# Fitting a minibinder to a Clostridium YCII-related protein

The binder covers a mixed surface on a YCII-related domain-containing protein from Clostridium. A helix and neighboring strands supply hydrophobic side chains, while the flanking loops carry serines, acidic residues and a methionine. The binder itself is a helical miniprotein of 91 residues.

Target sequence: MKYFIIEGKLNSSVEIDESIMNEHIAHSQKAIEKGVTLISGLKEDMSGGILIMKANSFEDVEAYLNSDPLKIAGSQEYRIMEFTPHYTHPQTNEWFDR

Starting binder: PGSEEDRELVRNIKVVASLYIDKGPKELMEELKKLAKKYKNAKPEDAIKVLREIISVLDALISKAKDENLKKALKKLKKMAEKLLEKRINQ

Folding the sequences together gives this model.
């Protein structure tokens, strides 16, 4: 199991259609419901999302992000950073397999 | 309503209203989205009026919001709208 921090960057030059935004929210909610996303949120400057995911490979994360309606529409790009969890809050230990 | 900052305000309203639709008063959240669309399409002479309407709805939402993350996001939108309003008044 691998763990990733993912940063989204919204493209201010591309208008976001409301239906695309709703589809993006549904796409993100499915990942949380499946248990592969720990947290999804909006950066404080509203420049894009931020999320923590687990997957078997980097390629699985790429496939997930490339299927995101915001990515497909060109409205958000993603930067992926793999990390190794060292210390985890006790309430999240089950998600981190600890 | 054609600058980069104007587009950012409109985009950020849509994002916040969609993400938090279940955390605030739905009627005011929908009104905020409608005003963002109105601002995007507004003639320059109407821009100040629409920005004041946006700020008024944001104030109502901030007053009624119980979720602290929504309240923080609404306050940031208000600061963006106030900055744009100040620029237009001082032209």
């Amino acid at each position: 199991m691998k763990y990733f921090i993912i940063e989204g960057k919204l493209n201010s030059s591309v208008e976001i259609d409301e239906s695309i935004m709703n589809e993006h929210i549904a796409h993100s909610q499915k990942a949380i419901e499946k248990g592969v996303t720990l947290i999804s949120g909006l950066k404080e400057d509203m420049s894009g999302g931020i999320l923590i995911m687990k997957a078997n490979s980097f390629e699985d994360v790429e496939a997930y992000l490339n299927s995101d309606p915001l990515k497909i529409a060109g409205s958000q790009e993603y930067r992926i950073m793999e990390f190794t969890p060292h210390y985890t809050h006790p309430q999240t230990n089950e998600w981190f397999d600890r | 309503p054609g600058s980069e900052e104007d587009r950012e305000l409109v985009r950020n309203i849509k994002v916040v209203a969609s993400l938090y639709i279940d955390k605030g008063p739905k009627e005011l959240m929908e009104e905020l989205k409608k005003l963002a669309k109105k601002y995007k399409n507004a003639k320059p002479e109407d821009a100040i009026k629409v920005l004041r309407e946006i700020i008024s709805v944001l104030d109502a939402l901030i007053s009624k919001a119980k979720d602290e993350n929504l309240k923080k996001a609404l306050k940031k939108l208000k600061k963006m709208a106030e900055k744009l309003l100040e620029k237009r008044i001082n032209q």

At the start, binder helix 1 lies across target Leu10, Ile16, Met21, Ile25, Leu42 and Met46. Lysines on binder helix 2 pair with target Glu15 and Glu18, and binder helix 4 meets target Glu44 and Met46.

All structures and outcomes here are computed, so they describe predicted interface quality without experimental support. Each round makes substitutions in the working design, the best binder so far, and is judged against it.

## Round 1: Arg7Glu and Arg11Asn

Together, Arg7Glu and Arg11Asn are predicted to be deleterious. On binder helix 1, Arg7 only grazes target Ser12, but Arg11 rests against target Leu10, Ser12 and Ile16. The variant cannot be placed reliably on the target. Asparagine may be too short to replace arginine's long aliphatic stem, though the charge reversal could also matter.

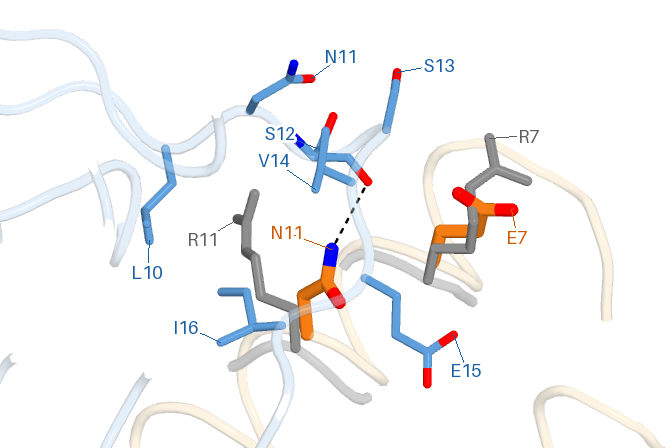
Arg11Asn and Arg7Glu near target Leu10, Ser12 and Ile16, with old side chains gray, new ones orange and target residues blue. Only one of the repeated predictions is pictured each time, with dashes for its possible hydrogen bonds; only those that persist from model to model count as bonds in the text.

## Round 2: Arg7Ile and Lys66Glu

Pairing Arg7Ile with Lys66Glu is predicted to be deleterious. Binder Arg7 is marginal to the interface, and Lys66, in a binder loop, makes no consistent target contact. No dependable pose emerges for the variant, and the old contacts do not explain why.

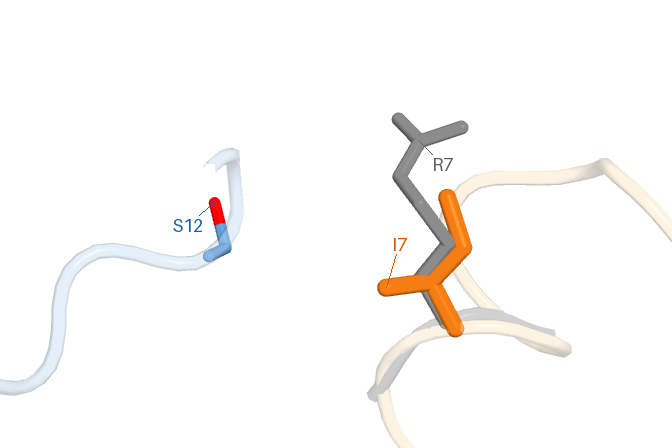
Arg7Ile beside target Ser12.

## Round 3: Val15Asp and Leu19Val

The helix 1 substitutions Val15Asp and Leu19Val are predicted to be deleterious. Binder Val15 sits against target Met21 and Leu42, and binder Leu19 against target Met21 and Ile25. The variant's placement is uncertain, but burying a carboxylate here would probably be costly, and valine has less reach than leucine.

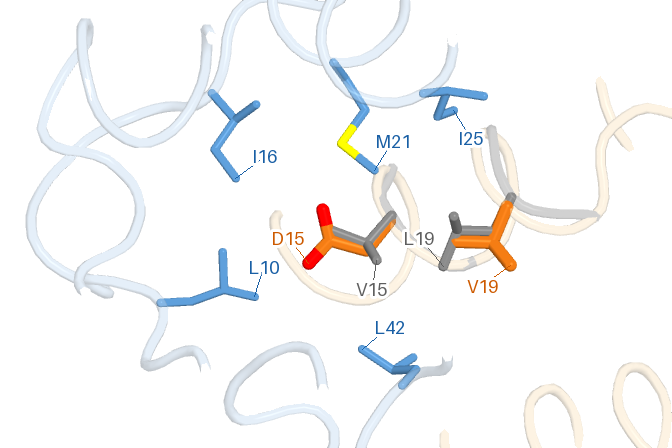
Leu19Val and Val15Asp, overlaid on the earlier design's pose, near target Met21, Ile25 and Leu42.

## Round 4: Glu4Asn and Ala73Asp

Glu4Asn with Ala73Asp is predicted to be neutral, and neither is kept. Binder Asn4 preserves the hydrogen bond that glutamate makes to target Ser12. On binder helix 4, Asp73 leans on target Met46, which alanine only brushes, but a charged side chain is probably an indifferent partner for methionine.

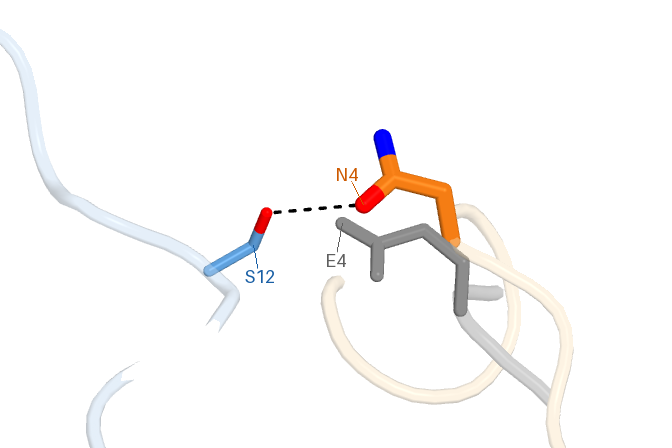
Glu4Asn beside target Ser12.

## Round 5: Lys72Arg and Lys76Gln

On helix 4, Lys72Arg and Lys76Gln are predicted to be beneficial, and both enter the working design. Binder Lys72 has no persistent partner, whereas Arg72 lies against target Glu44 and forms a salt bridge with it. Binder Gln76 gives up lysine's salt bridge but still hydrogen-bonds to target Glu44 and touches both it and Met46.

The charge pairing thus moves one helical turn, perhaps to a place where arginine's reach and broad guanidinium group suit it. Elsewhere, binder Lys14 loses its hydrogen bond to the backbone of target Ile16.

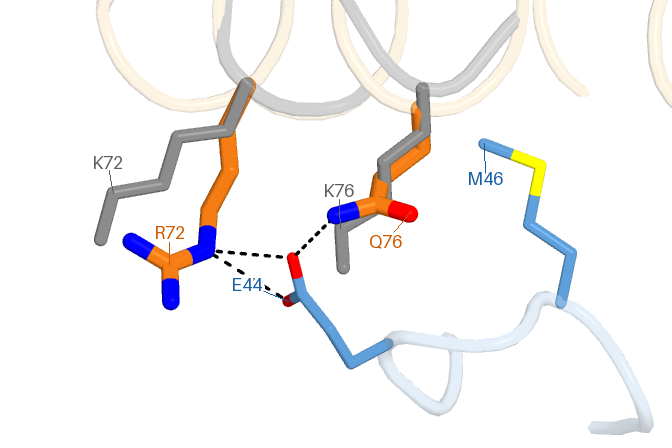
Lys76Gln and Lys72Arg with target Glu44 and Met46.

## Round 6: Lys14Glu and Leu19Met

Combining Lys14Glu and Leu19Met is predicted to be strongly deleterious. Binder Lys14 forms a salt bridge with target Glu15, so glutamate could turn attraction into repulsion. Methionine may also disturb the fit of binder Leu19 against target Met21 and Ile25. Without a trustworthy pose, both explanations remain inferences.

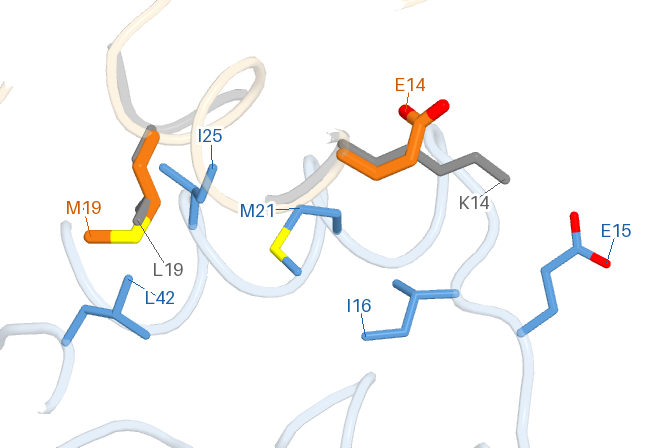
Leu19Met and Lys14Glu near target Glu15, Met21 and Ile25.

## Round 7: Arg11Phe and Leu19Tyr

The aromatic pair Arg11Phe and Leu19Tyr is predicted to be deleterious. Binder Phe11 keeps arginine's contacts with target Leu10 and Ile16 and adds Ser12. Binder Tyr19 retains target Ile25 and hydrogen-bonds to target His24, but leaves Met21. That lost packing, or the missing arginine charge, may outweigh the additions.

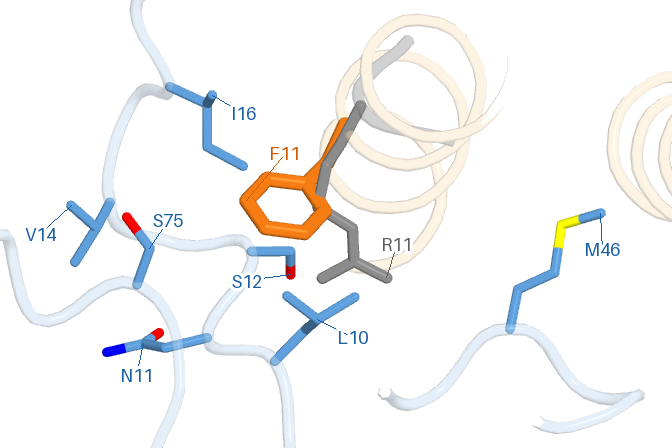
Arg11Phe among target residues including Leu10, Ser12 and Ile16.

## Round 8: Asn12His

By itself, Asn12His is predicted to be strongly deleterious. Binder Asn12, on helix 1, nestles against target Met46, and the variant has no convincing docked position. Binder Val16 and Leu77 meet the same methionine, so there may be little room for a rigid ring.

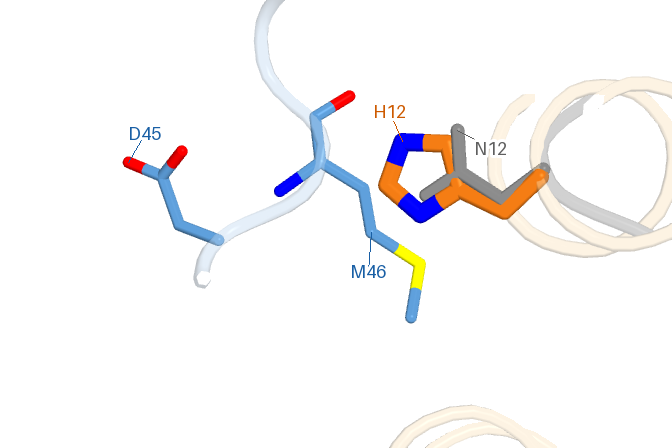
Asn12His beside target Asp45 and Met46.

## Round 9: Asn12Arg and Leu77Val

Asn12Arg plus Leu77Val is predicted to be deleterious. Both binder positions keep contact with target Met46, and Arg12 also reaches target Asp45, hydrogen-bonding to its backbone.

However, binder Arg11 trades its packing against target Leu10 and Ile16 for a hydrogen bond to the Met46 backbone, and binder Leu19 loses target Met21. This suggests that helix 1 shifts, gaining polar contacts at the expense of its hydrophobic fit.

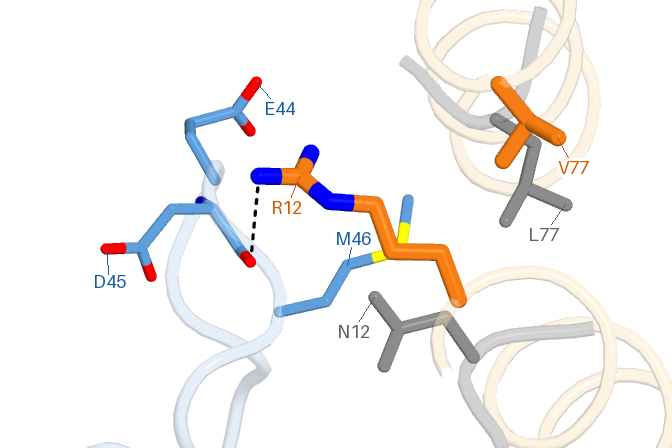
Asn12Arg and Leu77Val with target Glu44, Asp45 and Met46.

## Round 10: Lys14Asn

The single substitution Lys14Asn is predicted to be neutral, so lysine stays. The salt bridge to target Glu15 disappears, and binder Asn14 finds no lasting partner. The bridge seems dispensable, perhaps because binder Lys40 also pairs with that glutamate.

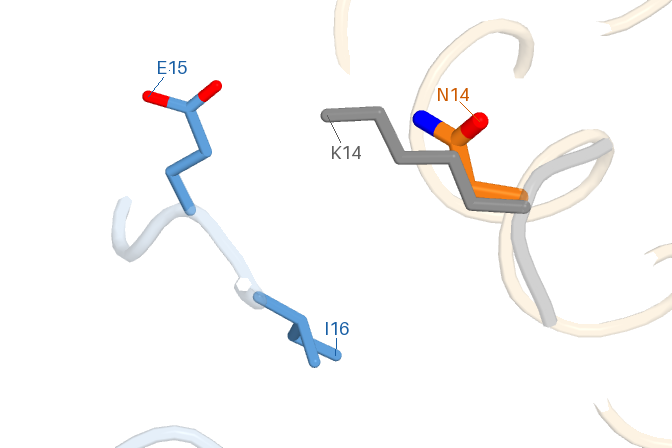
Lys14Asn near target Glu15 and Ile16.

## Round 11: Lys14Tyr and Lys40Met

Made together, Lys14Tyr and Lys40Met are predicted to be deleterious. Both lysines' salt bridges to target Glu15 vanish: binder Tyr14 merely skims target Ile16, and binder Met40 makes no stable contact. Binder Glu30 also comes near the like-charged target Glu18. Read alongside round 10, this suggests that target Glu15 needs some positive partner.

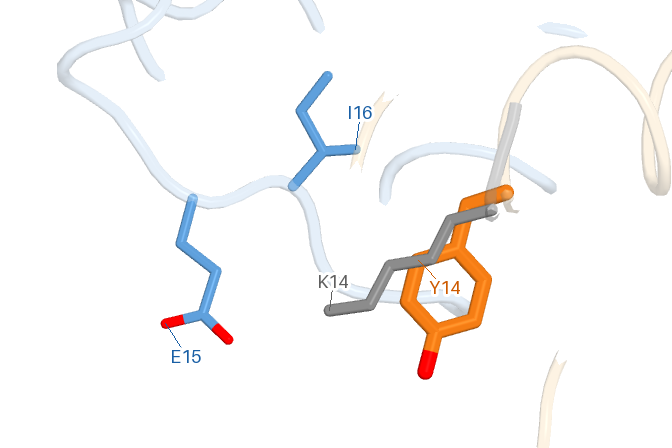
Lys14Tyr near target Glu15 and Ile16.

## Round 12: Glu8Gln and Leu19Phe

Introducing Glu8Gln and Leu19Phe is predicted to be deleterious. Binder Glu8 hardly reaches target Ser12, whereas binder Leu19 is seated on target Met21 and Ile25. A poorly fitting ring is plausible, but the variant's pose is unresolved and the substitutions cannot be separated.

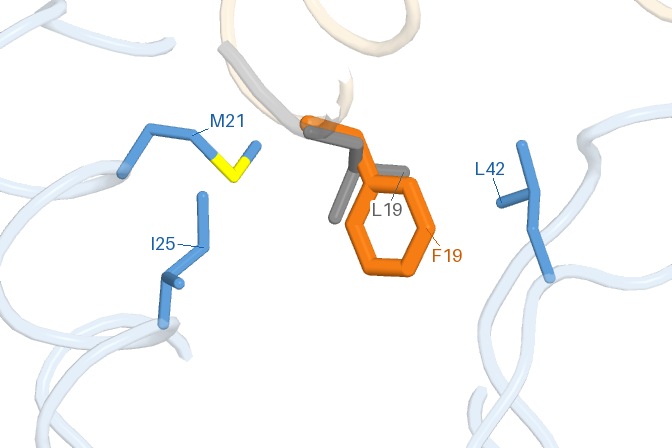
Leu19Phe with target Met21, Ile25 and Leu42.

## Round 13: Glu4Met and Leu19Met

The methionine pair Glu4Met and Leu19Met is predicted to be deleterious. Binder Met4 loses the hydrogen bond to target Ser12, leaving only a glancing contact. Binder Met19 settles on target Leu42 instead of Met21 and Ile25. Either loss could be responsible, and even a conservative hydrophobic swap can evidently change partners.

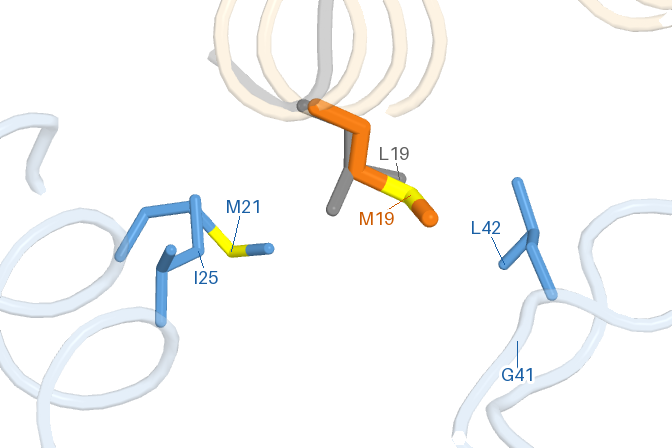
Leu19Met with target Met21, Ile25, Gly41 and Leu42.

## Round 14: Lys40Ser and Arg72Tyr

Lys40Ser alongside Arg72Tyr is predicted to be strongly deleterious. Binder Lys40 and Arg72 form salt bridges with target Glu15 and Glu44, respectively, and neither replacement is charged. The variant lacks a reliable pose, possibly because attraction to both acidic loops weakens at once.

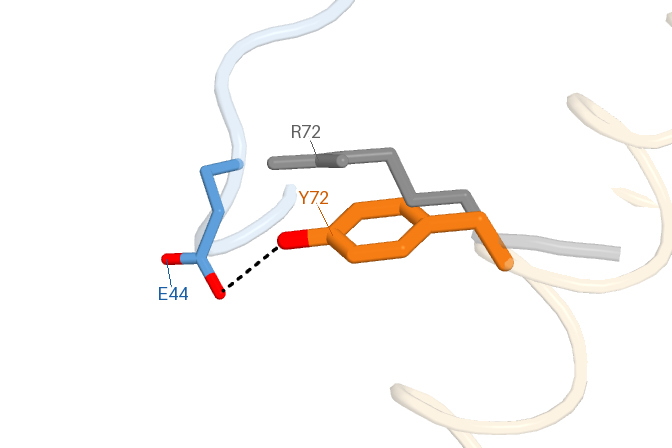
Arg72Tyr beside target Glu44.

## Round 15: Ala73Phe

On its own, Ala73Phe is predicted to be strongly beneficial, and it joins the working design. Where alanine scarcely reaches target Met46, binder Phe73 spreads over target Leu42, Glu44 and Met46. The ring probably fills vacant space and buries nonpolar surface, which the smaller, charged aspartate of round 4 is ill suited to do.

Other contacts adjust. Binder Arg11 exchanges target Ile16 for Ser12, binder Arg72 keeps only its salt bridge to target Glu44, and binder Glu30 approaches the like-charged target Glu18.

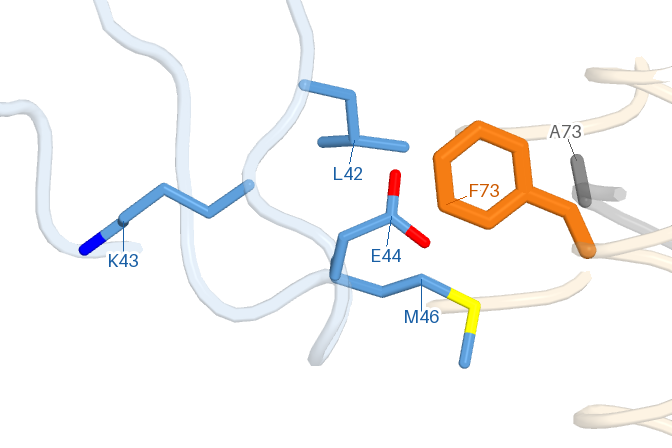
Ala73Phe with target Leu42, Lys43, Glu44 and Met46.

## Round 16: Ser18Trp and Arg72Gly

The combination of Ser18Trp and Arg72Gly is predicted to be deleterious. Binder Trp18 extends serine's contact with target Met21 to Ile16, Asp17 and Glu18. Binder Gln76 gains packing against target Glu44, and binder Glu30 moves away from target Glu18.

However, binder Gly72 loses the salt bridge to target Glu44, and glycine tends to destabilize helices. That may be the cost, although tryptophan's own effect is unknown.

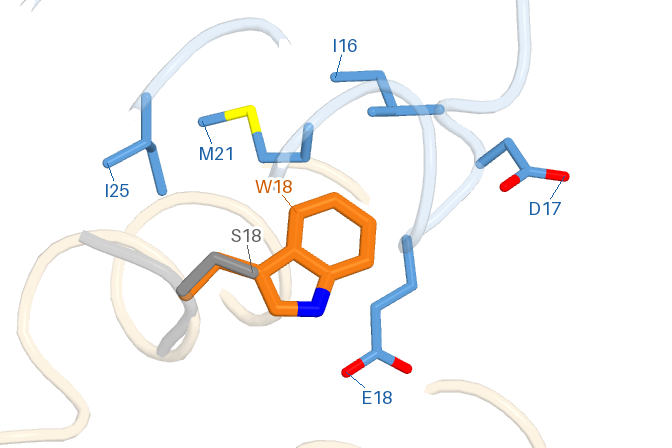
Ser18Trp near target Ile16, Asp17, Glu18 and Met21.

## Round 17: Lys37Gln and Gln76Lys

Together, Lys37Gln and Gln76Lys are predicted to be beneficial, and both are kept. On binder helix 2, position 37 goes from no regular contact to lightly touching target Glu15. Binder Gln76 hydrogen-bonds to the backbone of target Glu44 and touches Met46, while the restored lysine lies along Glu44 and forms a salt bridge. Offering that glutamate both binder Arg72 and Lys76 plausibly helps, though Gln37 may contribute.

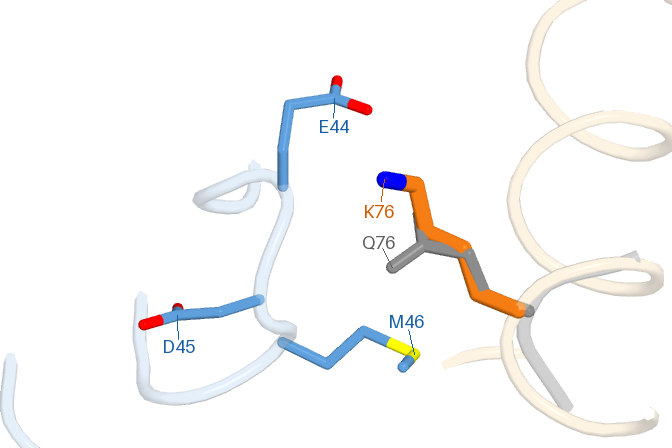
Gln76Lys with target Glu44, Asp45 and Met46.

## The final design and what this target wants

The best design is that of round 17, predicted to be far better than the start. It carries Lys37Gln, Lys72Arg and Ala73Phe, with position 76 back to lysine, and its interface is modelled with confidence.

Final binder: PGSEEDRELVRNIKVVASLYIDKGPKELMEELKKLAQKYKNAKPEDAIKVLREIISVLDALISKAKDENLKRFLKKLKKMAEKLLEKRINQ

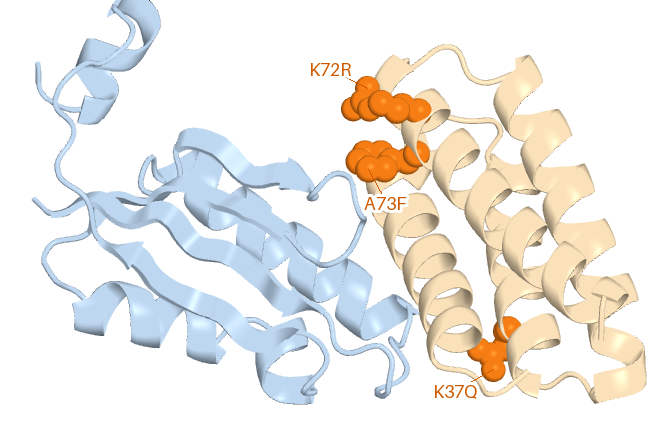
The final complex, with the target pale blue, the binder pale orange and side chains that differ from the start as orange spheres.

The predictions favor close packing around target Leu42 and Met46. The clearest gain is a large nonpolar side chain, phenylalanine, at binder position 73, joining binder Asn12, Val15, Val16 and Leu77 on this patch. Binder position 12 does best with its compact asparagine. Leucine appears to suit binder position 19, facing target Met21, Ile25 and Leu42: every replacement fares worse, though each comes with a second substitution. The same caveat applies to binder Arg11, which ends up against target Leu10 and Ser12 and hydrogen-bonded to the Leu10 backbone.

Around this core, the predictions favor positive charge: binder Arg72 and Lys76 for target Glu44, and binder Lys14 and Lys40 for target Glu15, with Lys14 apparently dispensable while Lys40 remains. Binder Lys33 pairs with target Glu18 but is never varied.

They disfavor histidine at binder position 12, and variants that put an acid in the hydrophobic patch of helix 1, reverse the charge facing target Glu15, or strip the target's glutamates of their positive partners. Extra contacts are no guarantee of a predicted gain when existing packing or salt bridges are lost along the way.